# Side chains at the interface of a minibinder and a Hymenobacter SMI1/KNR4 family protein

Target, an SMI1/KNR4 family protein from Hymenobacter: MIWHPISLEDLYDDILSAEVEMRGELERLWELVKIFPEKWQYDTYGSGEDSFWVVAVCGRRIIWYDDIEEHFCLSEYNTYGHFDKNTVHGVASGLQNNVQALLARIQFH

Starting minibinder, 92 residues: SIENDKAEVKALLKNAVKELGELADDELKEKGKELTESVDNIDLDDLMDLKKQLQKLKKFMKDNADNPKVMKALKKIYKIILKRYIEAAKKQ

Here is the predicted structure of the unmutated complex.
Amino acid sequence: MIWHPISLEDLYDDILSAEVEMRGELERLWELVKIFPEKWQYDTYGSGEDSFWVVAVCGRRIIWYDDIEEHFCLSEYNTYGHFDKNTVHGVASGLQNNVQALLARIQFH
Amino acid sequence: SIENDKAEVKALLKNAVKELGELADDELKEKGKELTESVDNIDLDDLMDLKKQLQKLKKFMKDNADNPKVMKALKKIYKIILKRYIEAAKKQ
């Protein structure tokens, strides 16, 4: 089955739902690291044209939306604009959970 | 046309704000008046004005997160402005 990329409008619906629930340090971190969504290249699915929306960047970590699996993910990257399967740190659920995972990694180094 | 699109967006916004006003308790009536004035004065071609309105709406939603009917009405307004913001950003 050929997957369909999430539209930017639908992505913002997911982001908004999470943003209205975030409070405290979670909200503060999200507001510091969020970006206007960007398409980054993901090289693992074999076409070289796979790309996914990245919604936050913090150091060498990104939060992105996997529209094949339909959830947000936390990953590391080496070159801005590119990332691969080997750095995926799955928190297979909502955006808040991925921001919480990012917060935990910052607090533990 | 662009002029027709703006008039249509304004009409959608006015209807959505009216729906919010119909849900009003006393506190929300004051917020509804403020929002109505903001919608009447919004510059649909100004990315900064659109962004400011989106941020204001998000704060209203956070303040009313426990009221599902109000949240539904606020999300409707938010989506209309957001769609316009995305369209305007593509032209920039």

The site is mostly helical. It combines the target's hydrophobic Leu8, Tyr12, Leu16, Val20 and Phe36 with acidic residues such as Asp13, Glu19, Glu27 and Glu31, and the binder meets it with helices 3 and 4. All structures and binding effects here are computed, so experiments might show something different. Each variant is built on, and compared with, the best design so far, called the baseline.

## The contact helices and the scaffold

Changing lysine 58 to histidine and lysine 62 to tyrosine gives a variant predicted to bind more weakly than the baseline. On binder helix 3, Lys58 forms salt bridges with target Glu19 and Glu31, while Lys62 pairs with target Glu27 and hydrogen-bonds to the target backbone. The variant cannot be placed reliably. Lost positive charge is a plausible cause, but the two substitutions cannot be separated here.

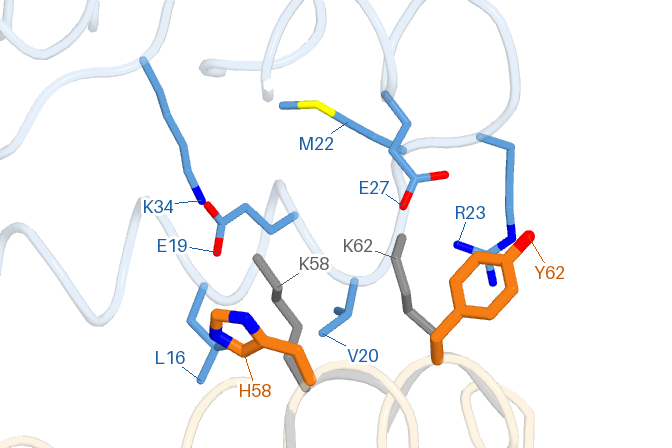
Lysine 58 to histidine and lysine 62 to tyrosine, overlaid on the earlier pose, with old side chains gray, new ones orange and target residues, including Glu19 and Glu27, blue. The close-ups each come from a single predicted structure, whose polar contacts are dashed; the description keeps to bonds found in a majority of the models.

With methionine 61 to glutamine and isoleucine 86 to phenylalanine, modelled binding drops. Binder Met61 lies against target Leu16 and Val20, and binder Ile86 against target Leu8, Glu9 and Tyr12. The new arrangement is uncertain; either added polarity at 61 or added bulk at 86 could disturb the packing.

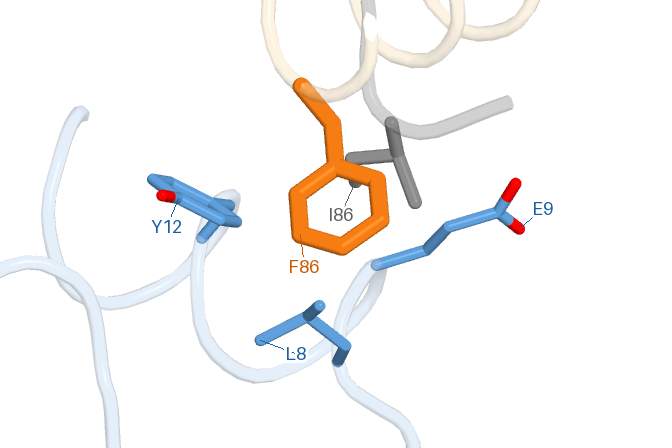
Isoleucine 86 to phenylalanine, beside target Leu8, Glu9 and Tyr12.

With isoleucine 2 to glutamate, the binder's predicted hold on the target is about the same. Neither side chain makes lasting contact from this helix 1 position, and the substitution is not kept.

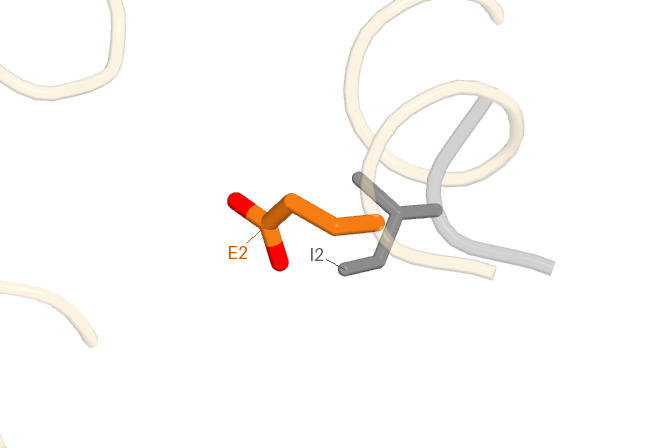
Isoleucine 2 to glutamate, with no target residue near enough to draw.

With glycine 32 to isoleucine, the modelled complex seems about as tightly bound. This helix 2 position stays off the interface even with the larger residue, and the baseline keeps glycine.

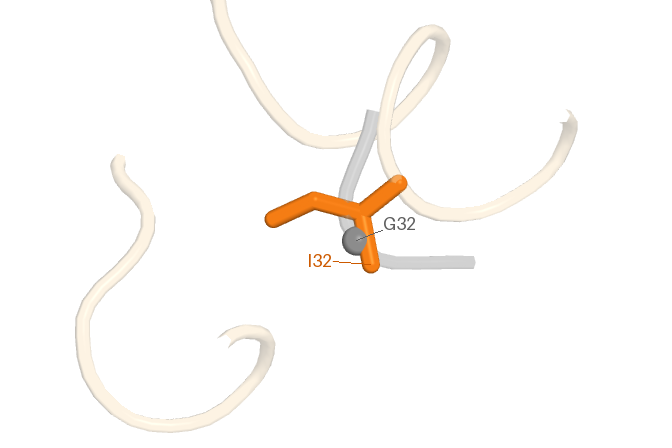
Glycine 32 to isoleucine, with no target residue nearby.

Lysine 58 to phenylalanine, placed in the baseline, is predicted to be unfavorable to binding. An aromatic ring cannot replace the salt bridges to target Glu19 and Glu31, and no dependable pose emerges. This single substitution suggests that the lysine matters in its own right.

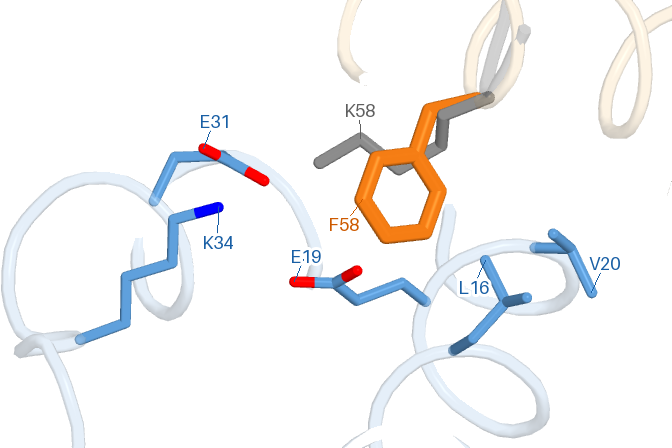
Lysine 58 to phenylalanine, overlaid on the earlier pose near target Glu19, Glu31 and Lys34.

For lysine 58 to tyrosine with lysine 62 to arginine, the prediction is worse binding. Arginine preserves the charge facing target Glu27, but tyrosine removes the one between target Glu19 and Glu31. That loss may be enough, although the unresolved pose and paired substitutions leave arginine's own effect unknown.

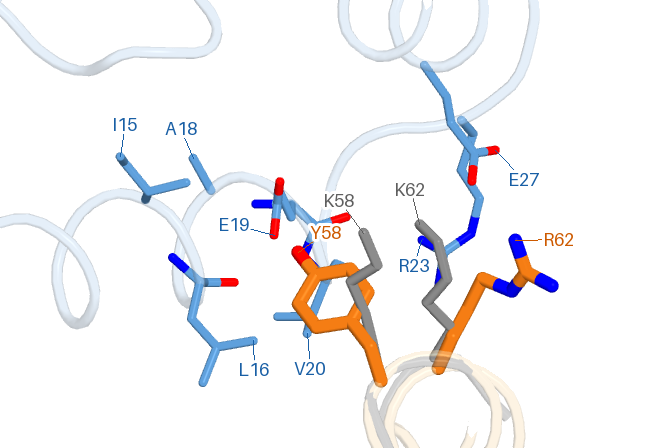
Lysine 58 to tyrosine and lysine 62 to arginine, overlaid on the earlier pose near target Glu19, Arg23 and Glu27.

## Helix 4 and the acidic patch facing helix 3

The alanine 89 to valine variant is predicted to bind tighter than the baseline. Near the end of binder helix 4, alanine has no stable partner, whereas valine reaches target Phe36. The branched side chain probably covers more of that ring's nonpolar surface. This variant becomes the baseline.

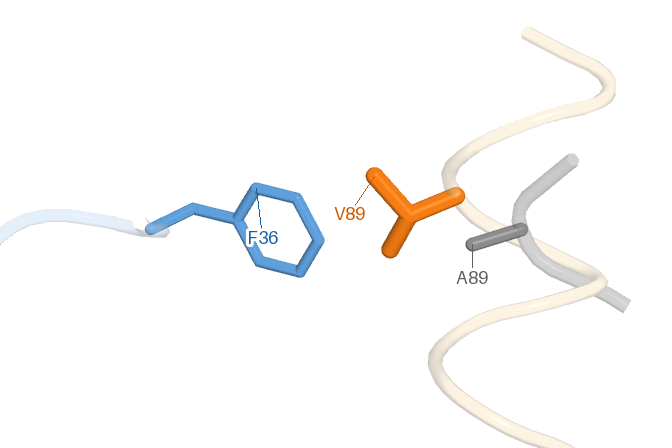
Alanine 89 to valine, beside target Phe36.

With tyrosine 78 to glutamine and lysine 83 to arginine, computed binding falls sharply. Binder Tyr78 rests on target Leu16, while binder Lys83 has no consistent contact. That makes position 78 the likelier cause, but the pair does not isolate it, and the new contacts are uncertain.

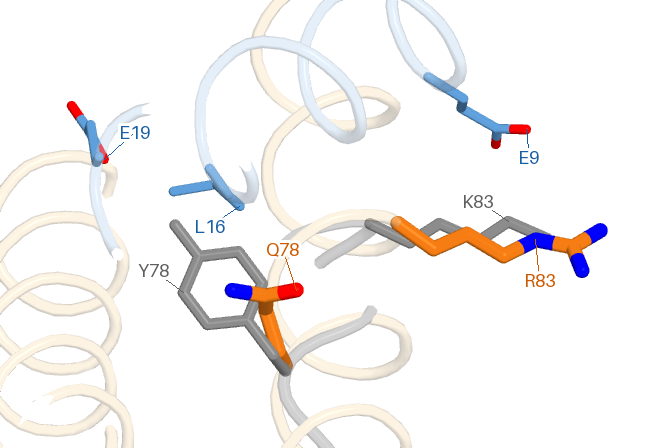
Tyrosine 78 to glutamine and lysine 83 to arginine, with target Glu9, Leu16 and Glu19.

With valine 89 to leucine, the binder's predicted hold loosens. Both residues meet target Phe36, so the contacts alone do not explain the difference. Valine's more compact shape may fit the ring better, and it stays.

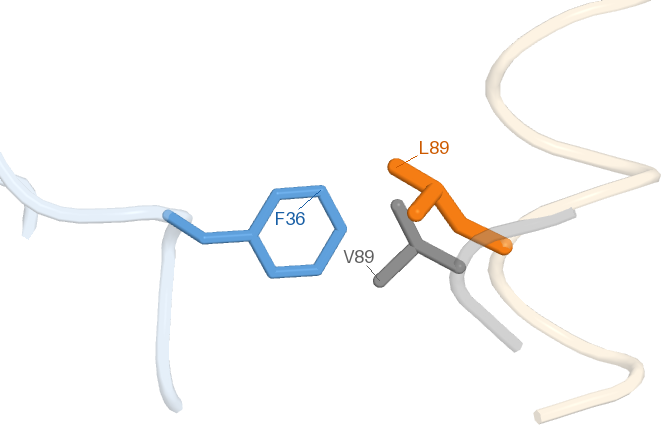
Valine 89 to leucine, beside target Phe36.

With tyrosine 78 to glutamine alone, the modelled complex seems far more loosely bound. The ring that covers target Leu16 is gone, and the binder has no well-defined placement. This substitution is therefore enough for a large loss without any change at position 83.

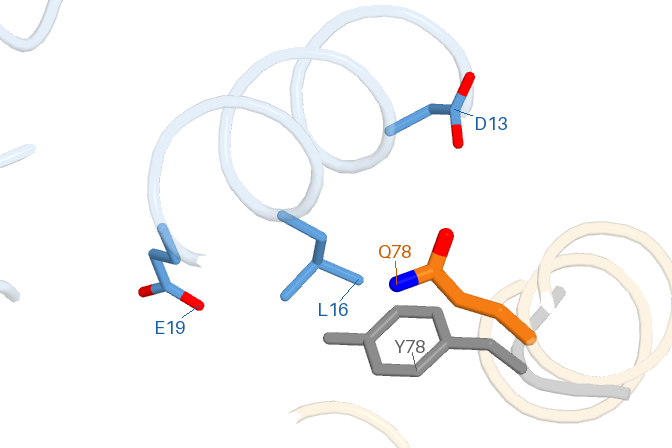
Tyrosine 78 to glutamine, with target Asp13, Leu16 and Glu19.

Lysine 58 to histidine, on its own in the baseline, is predicted to be strongly unfavorable. The lysine lies against target Leu16 and Glu19 and bridges Glu19 and Glu31; the variant's pose is unreliable. Histidine is shorter and mostly neutral, which fits a need for both reach and positive charge.

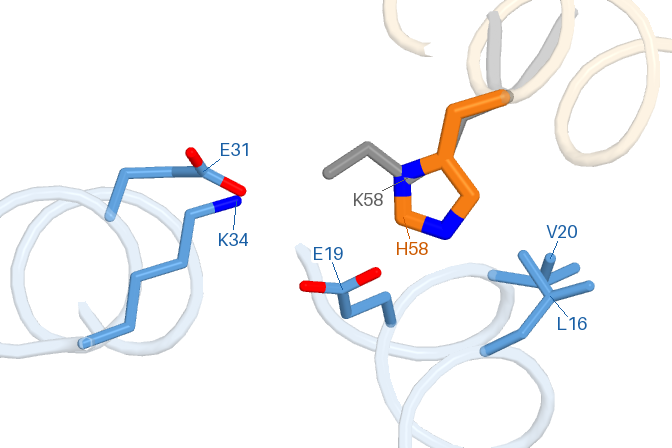
Lysine 58 to histidine, overlaid on the earlier pose near target Leu16, Glu19 and Glu31.

## Around target Asp13 and Leu16, and the periphery

For glutamine 53 to asparagine with lysine 79 to arginine, the prediction is better binding. Binder position 53 has no lasting contact either way, and Arg79 keeps the lysine's salt bridge to target Asp13. Elsewhere, binder Lys62 gains a hydrogen bond to the backbone of target Arg23. Arginine may pair better with the carboxylate, but neither substitution is tested alone. Both enter the baseline.

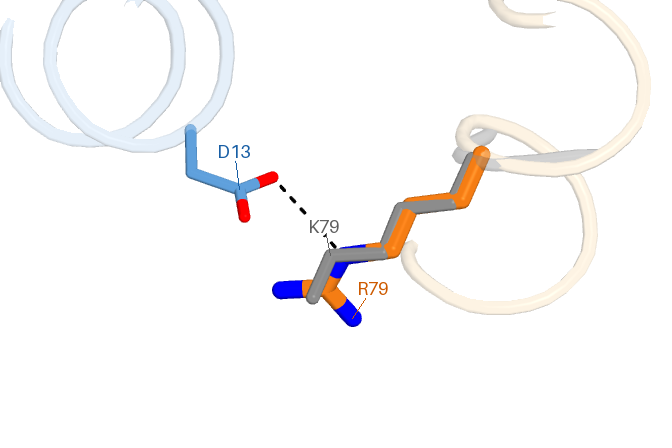
Lysine 79 to arginine, beside target Asp13.

The glutamate 30 to alanine variant and the baseline are predicted to bind about equally. This helix 2 position is off the interface. Binder Lys62 loses its new hydrogen bond and binder Met71 leaves target Val20, suggesting that neither contact is critical. The baseline stands.

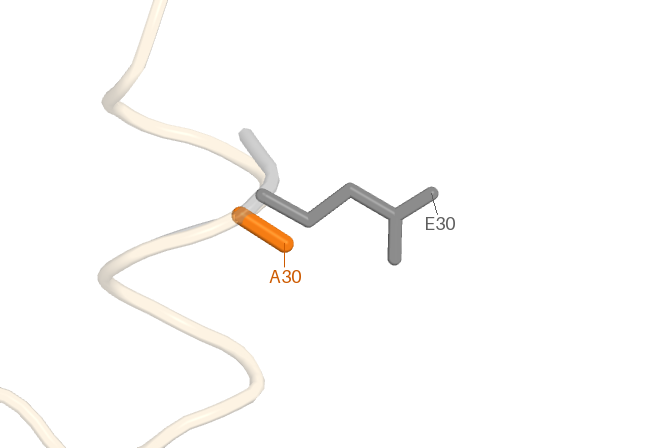
Glutamate 30 to alanine, with no target residue in range.

With tyrosine 78 to asparagine, modelled binding holds roughly steady. Asparagine still touches target Leu16, while binder Arg79 gains packing against target Glu9 and a salt bridge to Asp10, which may compensate for the lost ring. An aromatic residue thus seems dispensable here. Why glutamine fares so much worse is unclear, though its baseline lacks Asn53 and Arg79. Asparagine 78 is not carried forward.

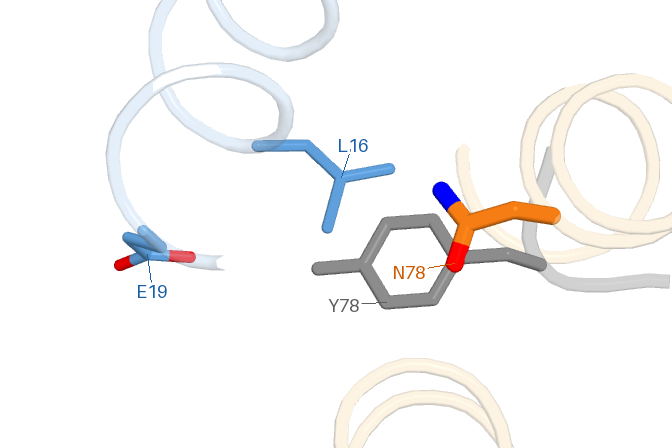
Tyrosine 78 to asparagine, with target Leu16 and Glu19.

With alanine 65 to glycine, the predicted hold is essentially unchanged. This binder loop residue only grazes target Val20. Losing that touch, along with binder Met71's contact with the same valine, appears to cost little. Alanine stays.

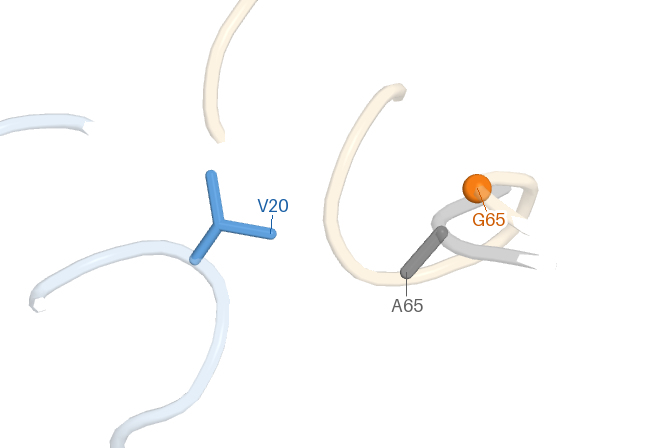
Alanine 65 to glycine, near target Val20.

With tyrosine 78 to arginine, the modelled complex seems far more tightly bound. Arginine keeps the packing against target Leu16 and adds a salt bridge to Asp13 and a hydrogen bond to Ser17. Its hydrocarbon stem and charged tip plausibly suit this boundary between nonpolar and acidic surface.

Nearby, binder Arg79 picks up target Glu9 and Asp10, and binder Leu82 meets target Asp13. The gain comes despite binder Met61 leaving target Leu16, Met71 leaving target Val20, and Lys62 losing its hydrogen bond to target Arg23. This variant becomes the baseline.

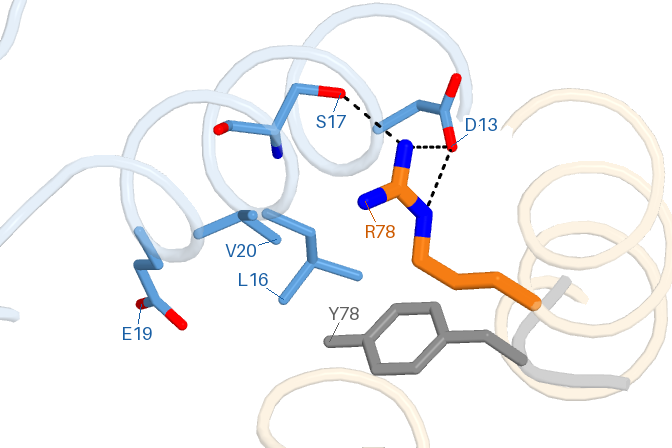
Tyrosine 78 to arginine, with target Asp13, Leu16 and Ser17.

Lysine 75 to glutamine is predicted to be highly unfavorable to binding. This helix 4 lysine only brushes target Ser17, and glutamine makes no persistent contact. Packing is also lost between binder Lys62 and target Arg23, and between binder Arg79 and target Glu9. These changes hardly explain so large a loss; weaker attraction to the acidic surface may contribute.

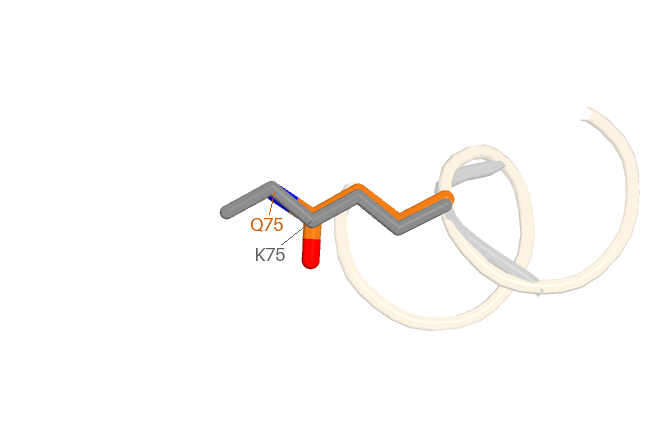
Lysine 75 to glutamine, with the old binder overlaid on the new pose and no target residue close enough to draw.

For tyrosine 85 to valine, the prediction is little change. Both side chains lie against target Tyr12 in this background, so the ring seems unnecessary. Binder Leu54, Lys58 and Arg78 add contacts with target Leu16, Glu27 and Ser17, respectively, without a clear net benefit. Tyrosine is retained.

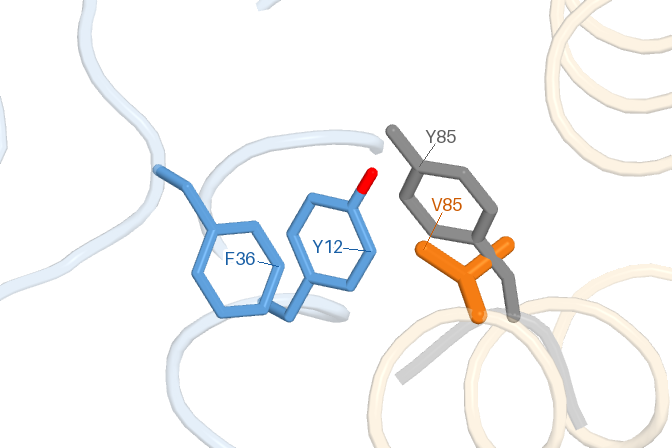
Tyrosine 85 to valine, with target Tyr12 and Phe36.

## The whole interface

The best design carries glutamine 53 to asparagine, tyrosine 78 to arginine, lysine 79 to arginine and alanine 89 to valine. It is predicted to bind far better than the start, with a confidently modelled interface.

Final sequence: SIENDKAEVKALLKNAVKELGELADDELKEKGKELTESVDNIDLDDLMDLKKNLQKLKKFMKDNADNPKVMKALKKIRRIILKRYIEAVKKQ

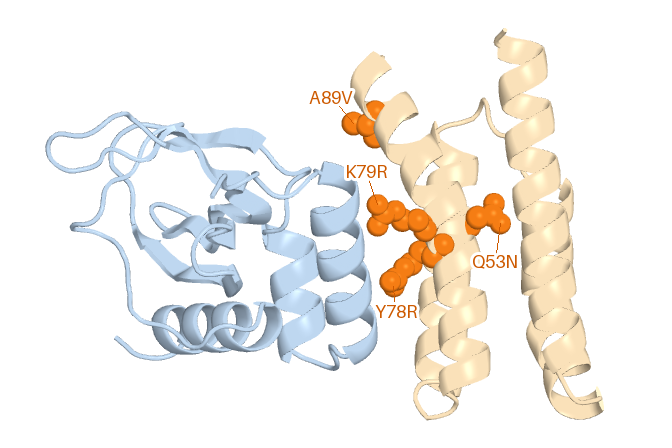
The final complex, with the target pale blue, the binder pale orange and side chains that differ from the start as orange spheres.

The predictions favor long, positively charged side chains facing the target's acids. On binder helix 3, Lys58 pairs with target Glu19 and Glu31, and Lys62 with target Glu27. On helix 4, Arg78 spans target Asp13, Leu16 and Ser17, and Arg79 pairs with target Asp10 and Asp13. Nonpolar packing completes the interface: binder Met61 on target Val20, binder Leu82, Tyr85 and Ile86 around target Tyr12, and a valine at 89, in preference to alanine or leucine, on target Phe36.

The predictions argue against histidine or other aromatic residues at binder position 58, glutamine at 75 or 78, and glutamine at 61 combined with phenylalanine at 86. Position 85 tolerates a smaller hydrophobic residue, and the substitutions tried on helices 1 and 2 and at loop position 65 offer no clear predicted gain.